Interviewer: The target is an OsmC family protein from a Candidatus Bathyarchaeota archaeon: MKKTGPASYHAETPSGTVTFGGGSPSPMDTVAASLGACLAISISKTLGVMRQKLDDIEIRLSFERKEEEPKIFEYFNIHLILRGEALSPAKVEKALHMSEESICPVSVILGLSGAQMRTTFAIENKTVS

The starting binder is a nanobody, numbered sequentially along its chain: QVQLVESGGGLVQAGGSLRLSCAASGSIYTINIFGWYRQAPGKQRDFLAVIFKSGGTDYADSVKGRFTISRDNAKNTAYLQMNSLKVEDTAVYYCAALEFGYGFNEYWGQGTQVTVSS

Structure prediction before any mutation:
């Protein structure tokens, strides 16, 4: 971790550089974004294994922190928009549940810390002829 | 690199049963998801069943009640118990696995032939 300006830092990882603060996301924002990315990847892959045709996934994520210091995460509000062809709500719900509970390691880690996930989704299927 | 080896295919009379196995080797992690698929000549590969590391399952409607997916996490192996086999179940059966490692990796077996005779 190197400081790159007032309240600005970057980290070198094996796969690239991540920047924090100074107009970039805060460390807490970056943890939340990692949860979103992990869920998006795990849900997309799970749906693929279940032969659901997913074209796009959008995740809108916000969080609430505990009032007690050091104010770790208390809640994540997660809304997924899944766009595809003939997506089954039941299979989407199964993939989401399995991703949060066991497949996505970021979700598992944050759940073990005591954070609760408030997850909803909407499906935007293409009209098939 | 994970390698999947299917076994248990063969010739069976209609009404009979077969148990397919899919053994995963080359991974230090328990496979997150195993899936079974089949492909009849001239047709697309069809989804049959999936089983999660936790034991949760999902099935295609065409095989519910006749096929049962299971797994042994210690052996990193999945099974497909196929009962009440019909001639239309004749196909090459494929196993797939999804592994959490660095990134998400999807692996496929070579396929095993199942032939159901009347």
């Amino acid at each position: 971790m190197k400081k790159t300006g007032p309240a600005s830092y970057h980290a070198e990882t094996p796969s690239g550089t991540v920047t924090f603060g100074g107009g970039s996301p805060s460390p807490m924002d970056t943890v939340a974004a990692s949860l979103g990315a992990c869920l998006a990847i795990s849900i997309s892959k799970t749906l693929g294994v279940m032969r659901q045709k997913l074209d796009d996934i959008e995740i809108r994520l916000s969080f609430e922190r505990k009032e007690e210091e050091p104010k770790i995460f208390e809640y994540f509000n997660i809304h997924l928009i899944l766009r595809g062809e003939a997506l089954s709500p039941a299979k989407v719900e199964k993939a989401l549940h399995m991703s949060e509970e066991s497949i996505c390691p970021v979700s598992v880690i944050l759940g073990l810390s005591g954070a609760q996930m408030r997850t909803t989704f909407a499906i935007e299927n293409k009209t098939v002829s | 690199q994970v390698q999947l080896v299917e076994s248990g295919g063969g010739l069976v009379q209609a009404g009979g049963s077969l148990r397919l196995s899919c053994a995963a080797s080359g991974s230090i992690y328990t496979i997150n998801i195993f899936g079974w698929y089949r492909q009849a000549p001239g047709k697309q590969r069809d989804f049959l069943a999936v089983i999660f590391k936790s034991g949760g399952t999902d099935y295609a409607d065409s095989v519910k009640g006749r096929f049962t997916i299971s797994r042994d996490n210690a052996k990193n192996t999945a099974y497909l118990q196929m009962n009440s086999l019909k001639v239309e179940d004749t196909a090459v059966y494929y196993c797939a696995a999804l592994e959490f490692g660095y990134g998400f990796n999807e692996y496929w077996g070579q396929g095993t032939q199942v032939t159901v005779s009347s």

Designer: Every structure and effect here is computed, with outcomes resting on the predicted interface rather than on measurement.

Interviewer: How does I33→K, in the binder's CDR1, affect complex formation?

Designer: It is predicted to be strongly disfavoured relative to the starting design, our reference. I33 rests against target T46 and I103, whereas the lysine variant has no reliable placement. A charge probably suits this largely nonpolar patch poorly.

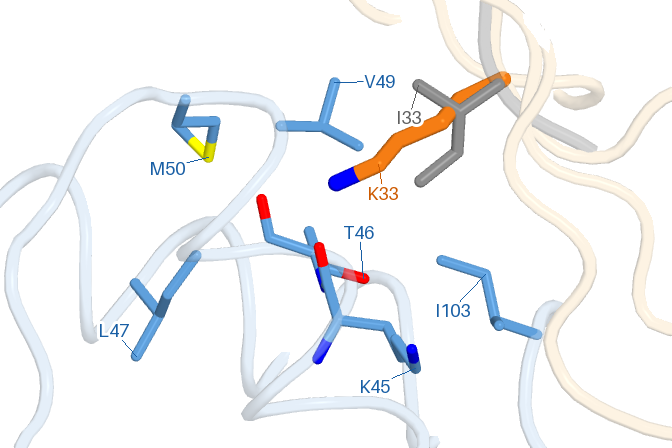
I33→K overlaid on the earlier pose near target T46 and I103, with the old side chain gray, the new orange and target residues blue. These views use one predicted model apiece and draw its polar contacts as dashes; some don't hold up in repeat predictions, and the text doesn't count them.

Interviewer: What would you expect from D58→L in CDR2 with F100→Y in CDR3?

Designer: Expect much weaker binding. D58 touches target M50 and forms a salt bridge with K91, while F100 meets target I103. Leucine removes the charge and tyrosine adds a hydroxyl, but the resulting pose is uncertain and neither replacement can be singled out.

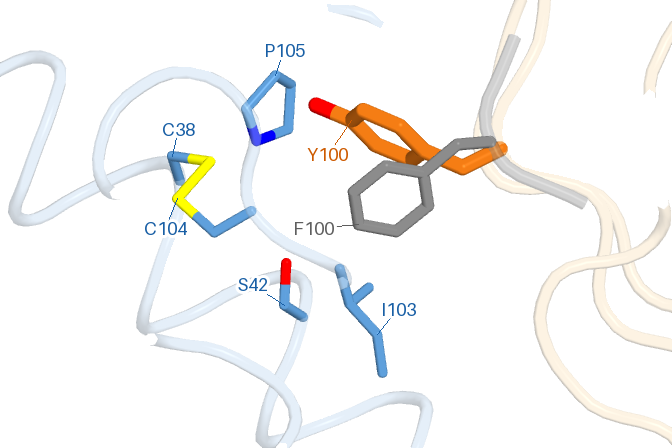
F100→Y with target C38, S42, I103, C104 and P105.

Interviewer: Does F52→Y, in CDR2, outperform the reference?

Designer: No, it is predicted to underperform badly, with no dependable pose. F52 nestles among target T46, K94, M98 and I103, where an added hydroxyl may lack room or a hydrogen-bonding partner.

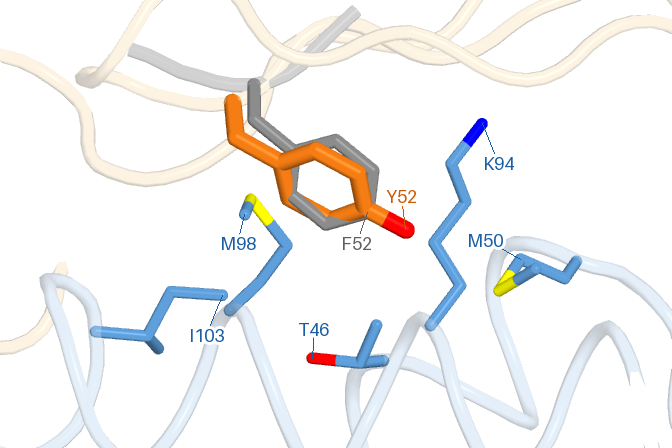
F52→Y among target T46, M50, K94, M98 and I103.

Interviewer: What does I28→K in CDR1 do to complex formation?

Designer: It is predicted to leave it essentially unaffected. Neither side chain holds a lasting contact with the target. Binder R45 no longer sits near the like-charged target R51, without evident benefit, so we keep the reference.

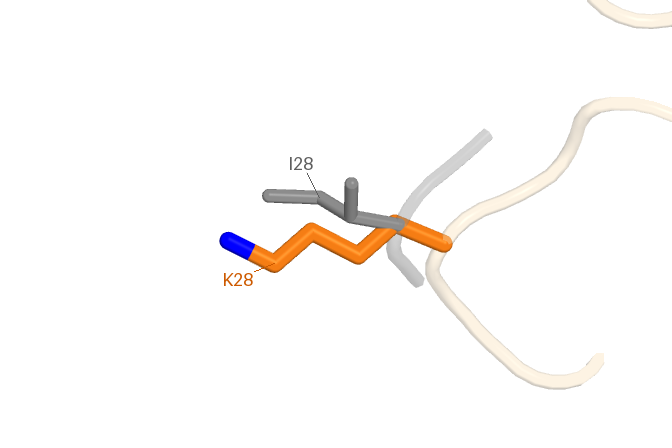
I28→K, with no target residue close enough to draw.

Interviewer: And if V50→I and F52→Y are combined in CDR2?

Designer: Expect weaker binding, likely. In the reference, V50 leans on target V49 and F52 fills its hydrophobic niche. The bulkier pair cannot be placed with confidence. Since the tyrosine is unfavourable alone, this says little about isoleucine.

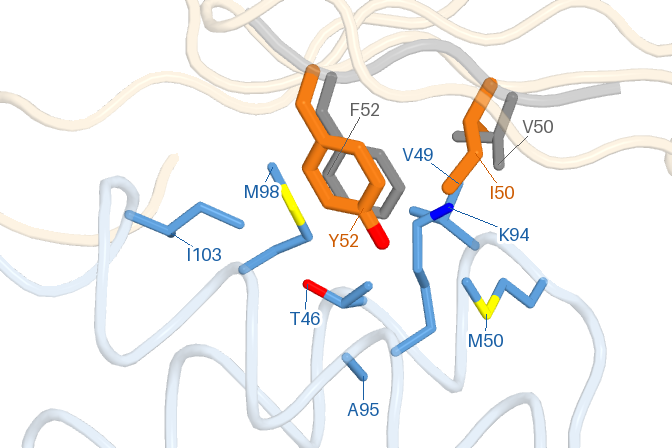
V50→I and F52→Y near target T46, V49, M50, K94, M98 and I103.

Interviewer: Does G56→S with D58→M, both in CDR2, beat the reference?

Designer: Yes, it is predicted to outperform it, and becomes the new reference. G56 only grazes target M98; serine settles against it and hydrogen-bonds to target K94, while the backbone of binder T57 loses its bond to that lysine. M58 gives up the salt bridge but lies along target M50, K91 and K94, plausibly because methionine suits the lysines' hydrocarbon stems. The credit cannot be divided.

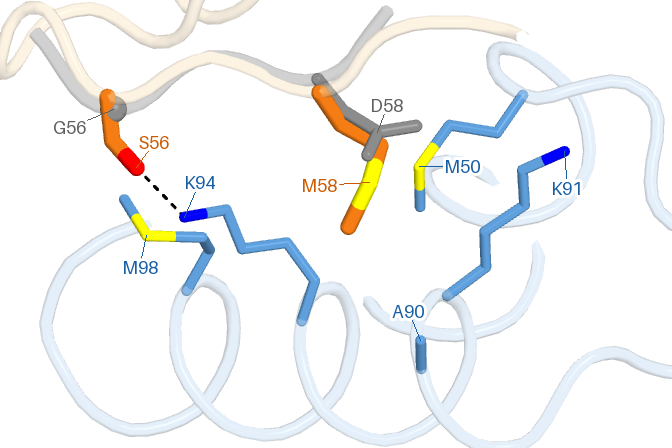
G56→S and D58→M with target M50, A90, K91, K94 and M98.

Interviewer: What is the prediction for N32→H in CDR1?

Designer: Complex formation is predicted to be favoured, so histidine carries forward. N32 has no persistent contact, whereas the histidine ring reaches target I103. Binder F100 shifts from I103 to target P105, F104 picks up I103, and V50 leaves target V49. The gain could come from the ring or from this rearrangement.

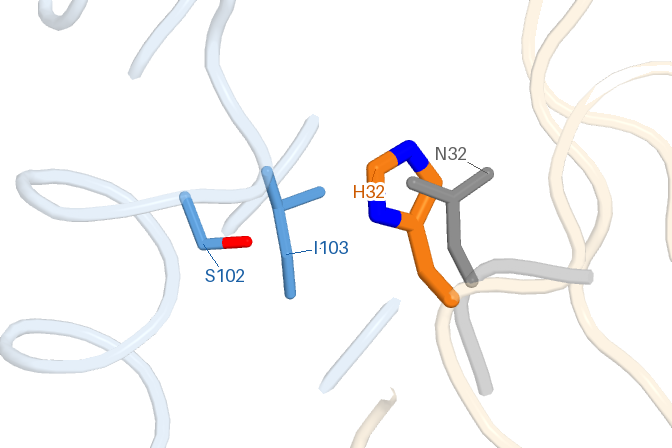
N32→H beside target S102 and I103.

Interviewer: What would you expect from S56→Y?

Designer: Much weaker binding, probably. Tyrosine touches target M50 and K94 but forfeits serine's hydrogen bond to K94 and contact with M98. Despite some new contacts elsewhere, binder I33, V50 and F52 lose target T46, M50 and K94 respectively, suggesting that the large ring disturbs the fit.

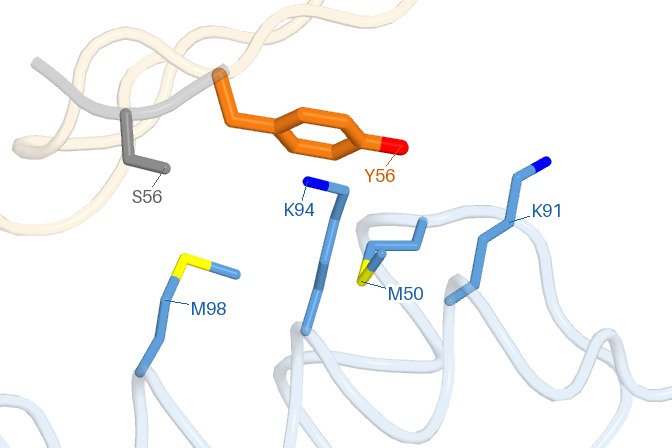
S56→Y with target M50, K91, K94 and M98.

Interviewer: Does F52→Y come out ahead on the present reference?

Designer: No, it is predicted to fall far behind. Phenylalanine still sits among target T46, K94, M98 and I103, and tyrosine again leaves the pose unresolved. The changes around it apparently make no allowance for the hydroxyl.

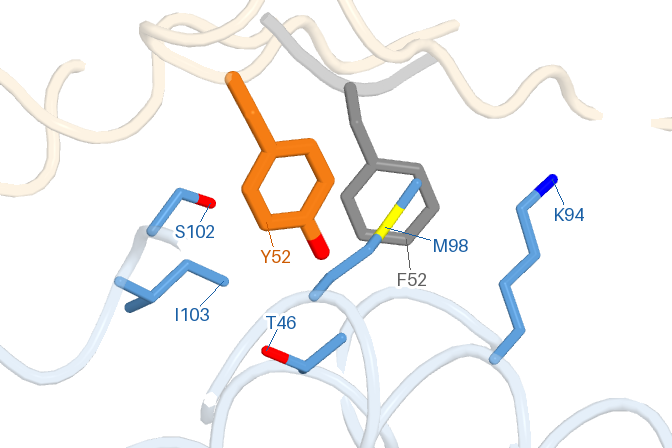
F52→Y with target T46, K94, M98, S102 and I103.

Interviewer: How does H32→G affect complex formation?

Designer: The prediction is roughly no change, so histidine stays. Glycine loses target I103, as does binder I33, but F100 returns there from P105 and T57 regains its backbone bond to target K94. The histidine contact therefore seems dispensable, and cannot by itself explain the earlier gain.

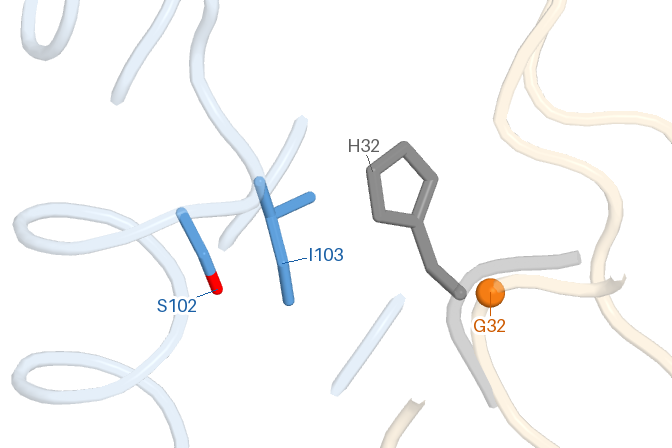
H32→G beside target S102 and I103.

Interviewer: What should we expect from F52→L?

Designer: Expect far weaker binding, with no trustworthy pose. Leucine is hydrophobic too, but smaller and branched, and may not span target T46, K94, M98 and I103 as the flat ring does. Shape seems to matter alongside polarity.

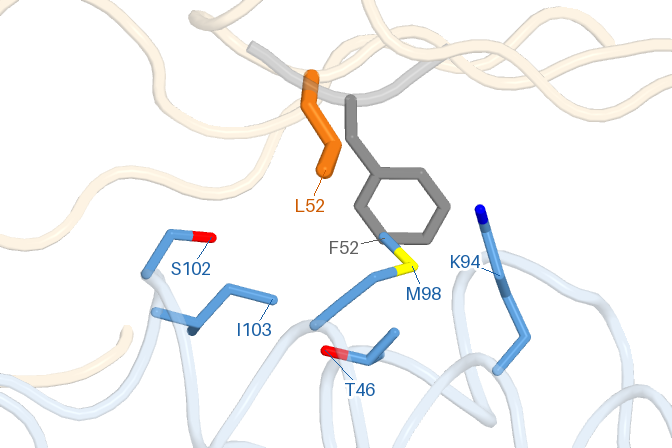
F52→L with target T46, K94, M98, S102 and I103.

Interviewer: Does L98→F in CDR3 outperform the reference?

Designer: Yes, it is predicted to, and it takes over as the reference. Leucine contacts target K45 and V49. Phenylalanine keeps only V49, but binder F100 gains target K45 and I103, and F104 gains V49. Meanwhile, binder H32 and I33 loosen from I103, and I33 from T46. The benefit may come from CDR3's aromatic rings settling together against the target helix.

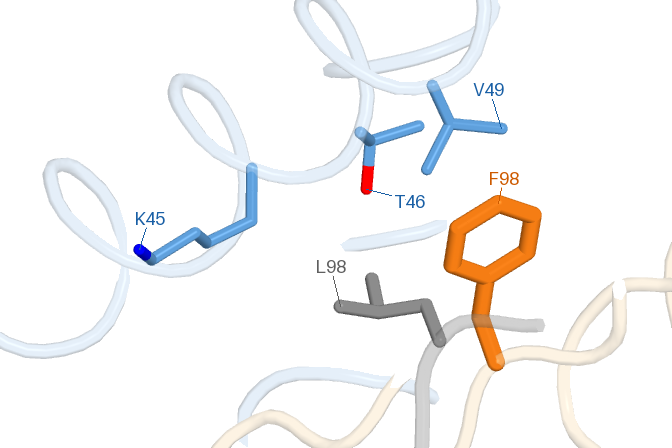
L98→F with target K45, T46 and V49.

Interviewer: What do F98→P and F104→L, both in CDR3, do together?

Designer: Complex formation is predicted to be disfavoured. Proline still meets target V49, but L104 merely brushes K45, where F104 covers K45 and V49. Binder F100 also loses target K45 and I103, and new contacts from I33, F47 and V50 apparently do not compensate. Lost aromatic surface or an altered loop shape could be responsible; the replacements are not separated.

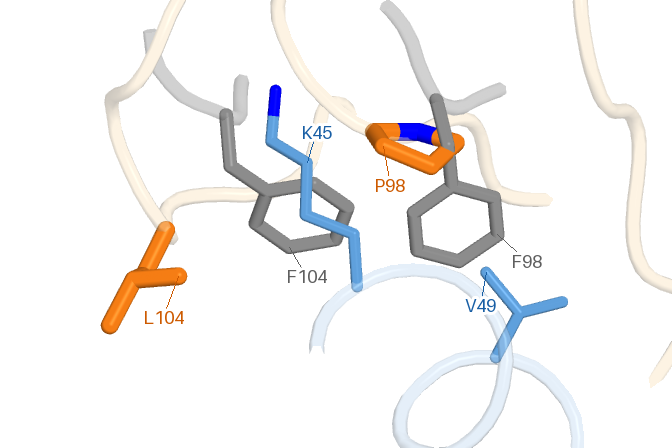
F98→P and F104→L near target K45 and V49, with the old binder laid onto the new pose.

Interviewer: What would you expect from H32→N with S56→L?

Designer: Much weaker binding, likely. Asparagine drops histidine's now faint contact with target I103. Leucine keeps target M98 but cannot make serine's hydrogen bond to K94. That echoes tyrosine at 56, although asparagine at 32 also fares worse than histidine earlier, so both may contribute.

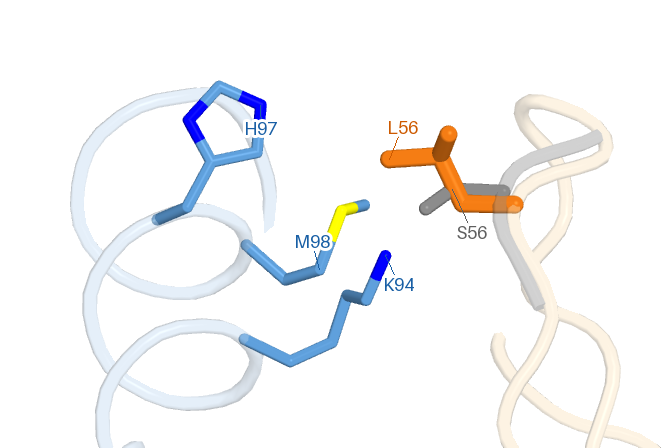
S56→L with target K94, H97 and M98.

Interviewer: Is Y59→E, in CDR2, better than the reference?

Designer: No, predicted performance is on par. Tyrosine only skims target K91, and glutamate forms no stable contact, despite carrying the opposite charge to that lysine.

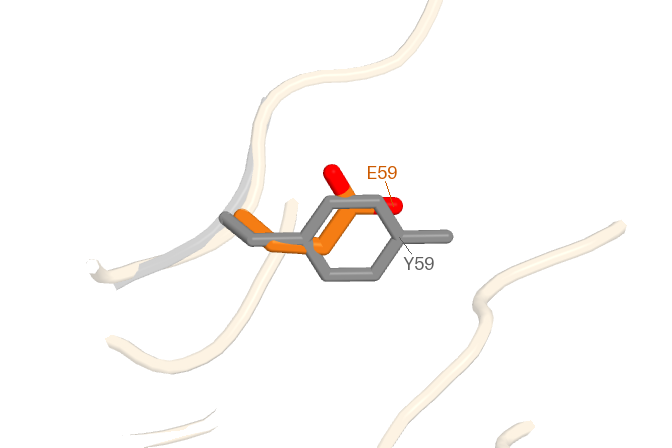
Y59→E, with no target residue near enough to show.

Interviewer: How does V50→L affect complex formation?

Designer: It is predicted to be disfavoured. Valine contacts target M50, and leucine reaches both V49 and M50. The contacts do not explain the decline, though the longer side chain may crowd the site.

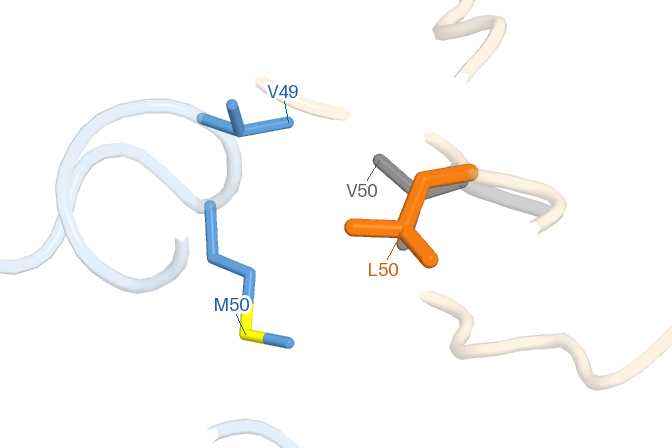
V50→L with target V49 and M50.

Interviewer: What would you expect from T57→V in CDR2?

Designer: Expect roughly unchanged binding. Both similarly sized residues make only glancing contact with target K94, so threonine's hydroxyl appears to contribute little.

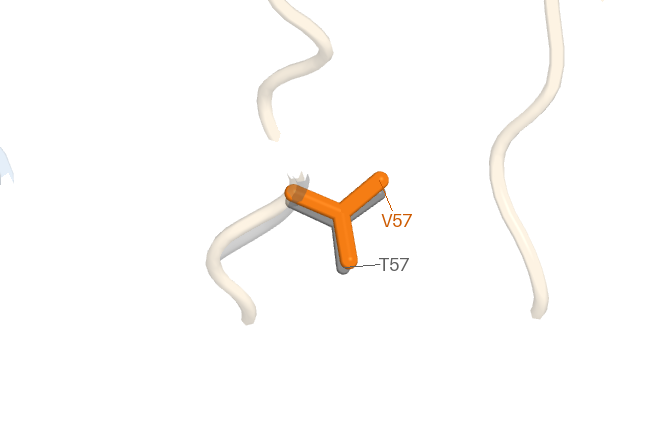
T57→V, with no target residue within drawing range.

Interviewer: Does Y59→W outperform the reference?

Designer: No, it is predicted to be about level. Like tyrosine, tryptophan hardly reaches target K91, so the larger ring seems to find nothing more to cover.

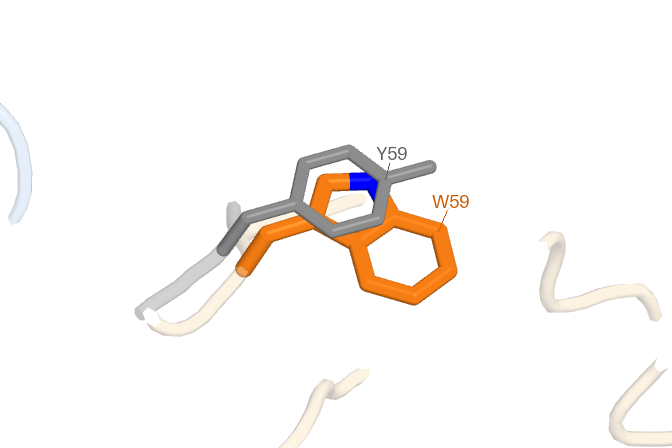
Y59→W, with no target residue close enough to appear.

Interviewer: Which design is best overall?

Designer: The one carrying N32→H, G56→S, D58→M and L98→F. It is predicted to bind far better than the start, with a confidently modelled interface: QVQLVESGGGLVQAGGSLRLSCAASGSIYTIHIFGWYRQAPGKQRDFLAVIFKSGSTMYADSVKGRFTISRDNAKNTAYLQMNSLKVEDTAVYYCAAFEFGYGFNEYWGQGTQVTVSS

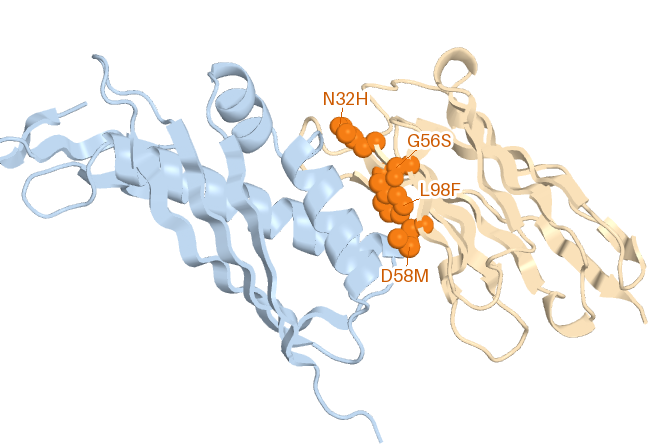
The final complex, with the target pale blue, the binder pale orange and changed side chains as orange spheres.

Interviewer: What does this target want from a binder?

Designer: The predictions favour mostly hydrophobic coverage of its helices, including the lysine stems. In the binder's CDR2, that means phenylalanine at 52 against target T46, K94, M98 and I103, and compact valine at 50 against M50. They also favour the pairing of a small hydrogen-bonding serine at 56, facing K94, with methionine at 58 along M50, A90, K91 and K94.

In CDR3, phenylalanines at 98, 100 and 104 together cover target K45, V49 and I103, while CDR1's nonpolar I33 meets V49. From the framework, Y37 hydrogen-bonds to the backbone of target V49 and F47 rests on M50 and R51, though neither is varied here.

Binder positions 28, 57 and 59 look tolerant, and histidine or glycine at 32 is preferred to asparagine. The predictions argue against lysine at 33, tyrosine or leucine at 52, leucine at 50, bulk at 56, and removing the rings at 98 and 104 together.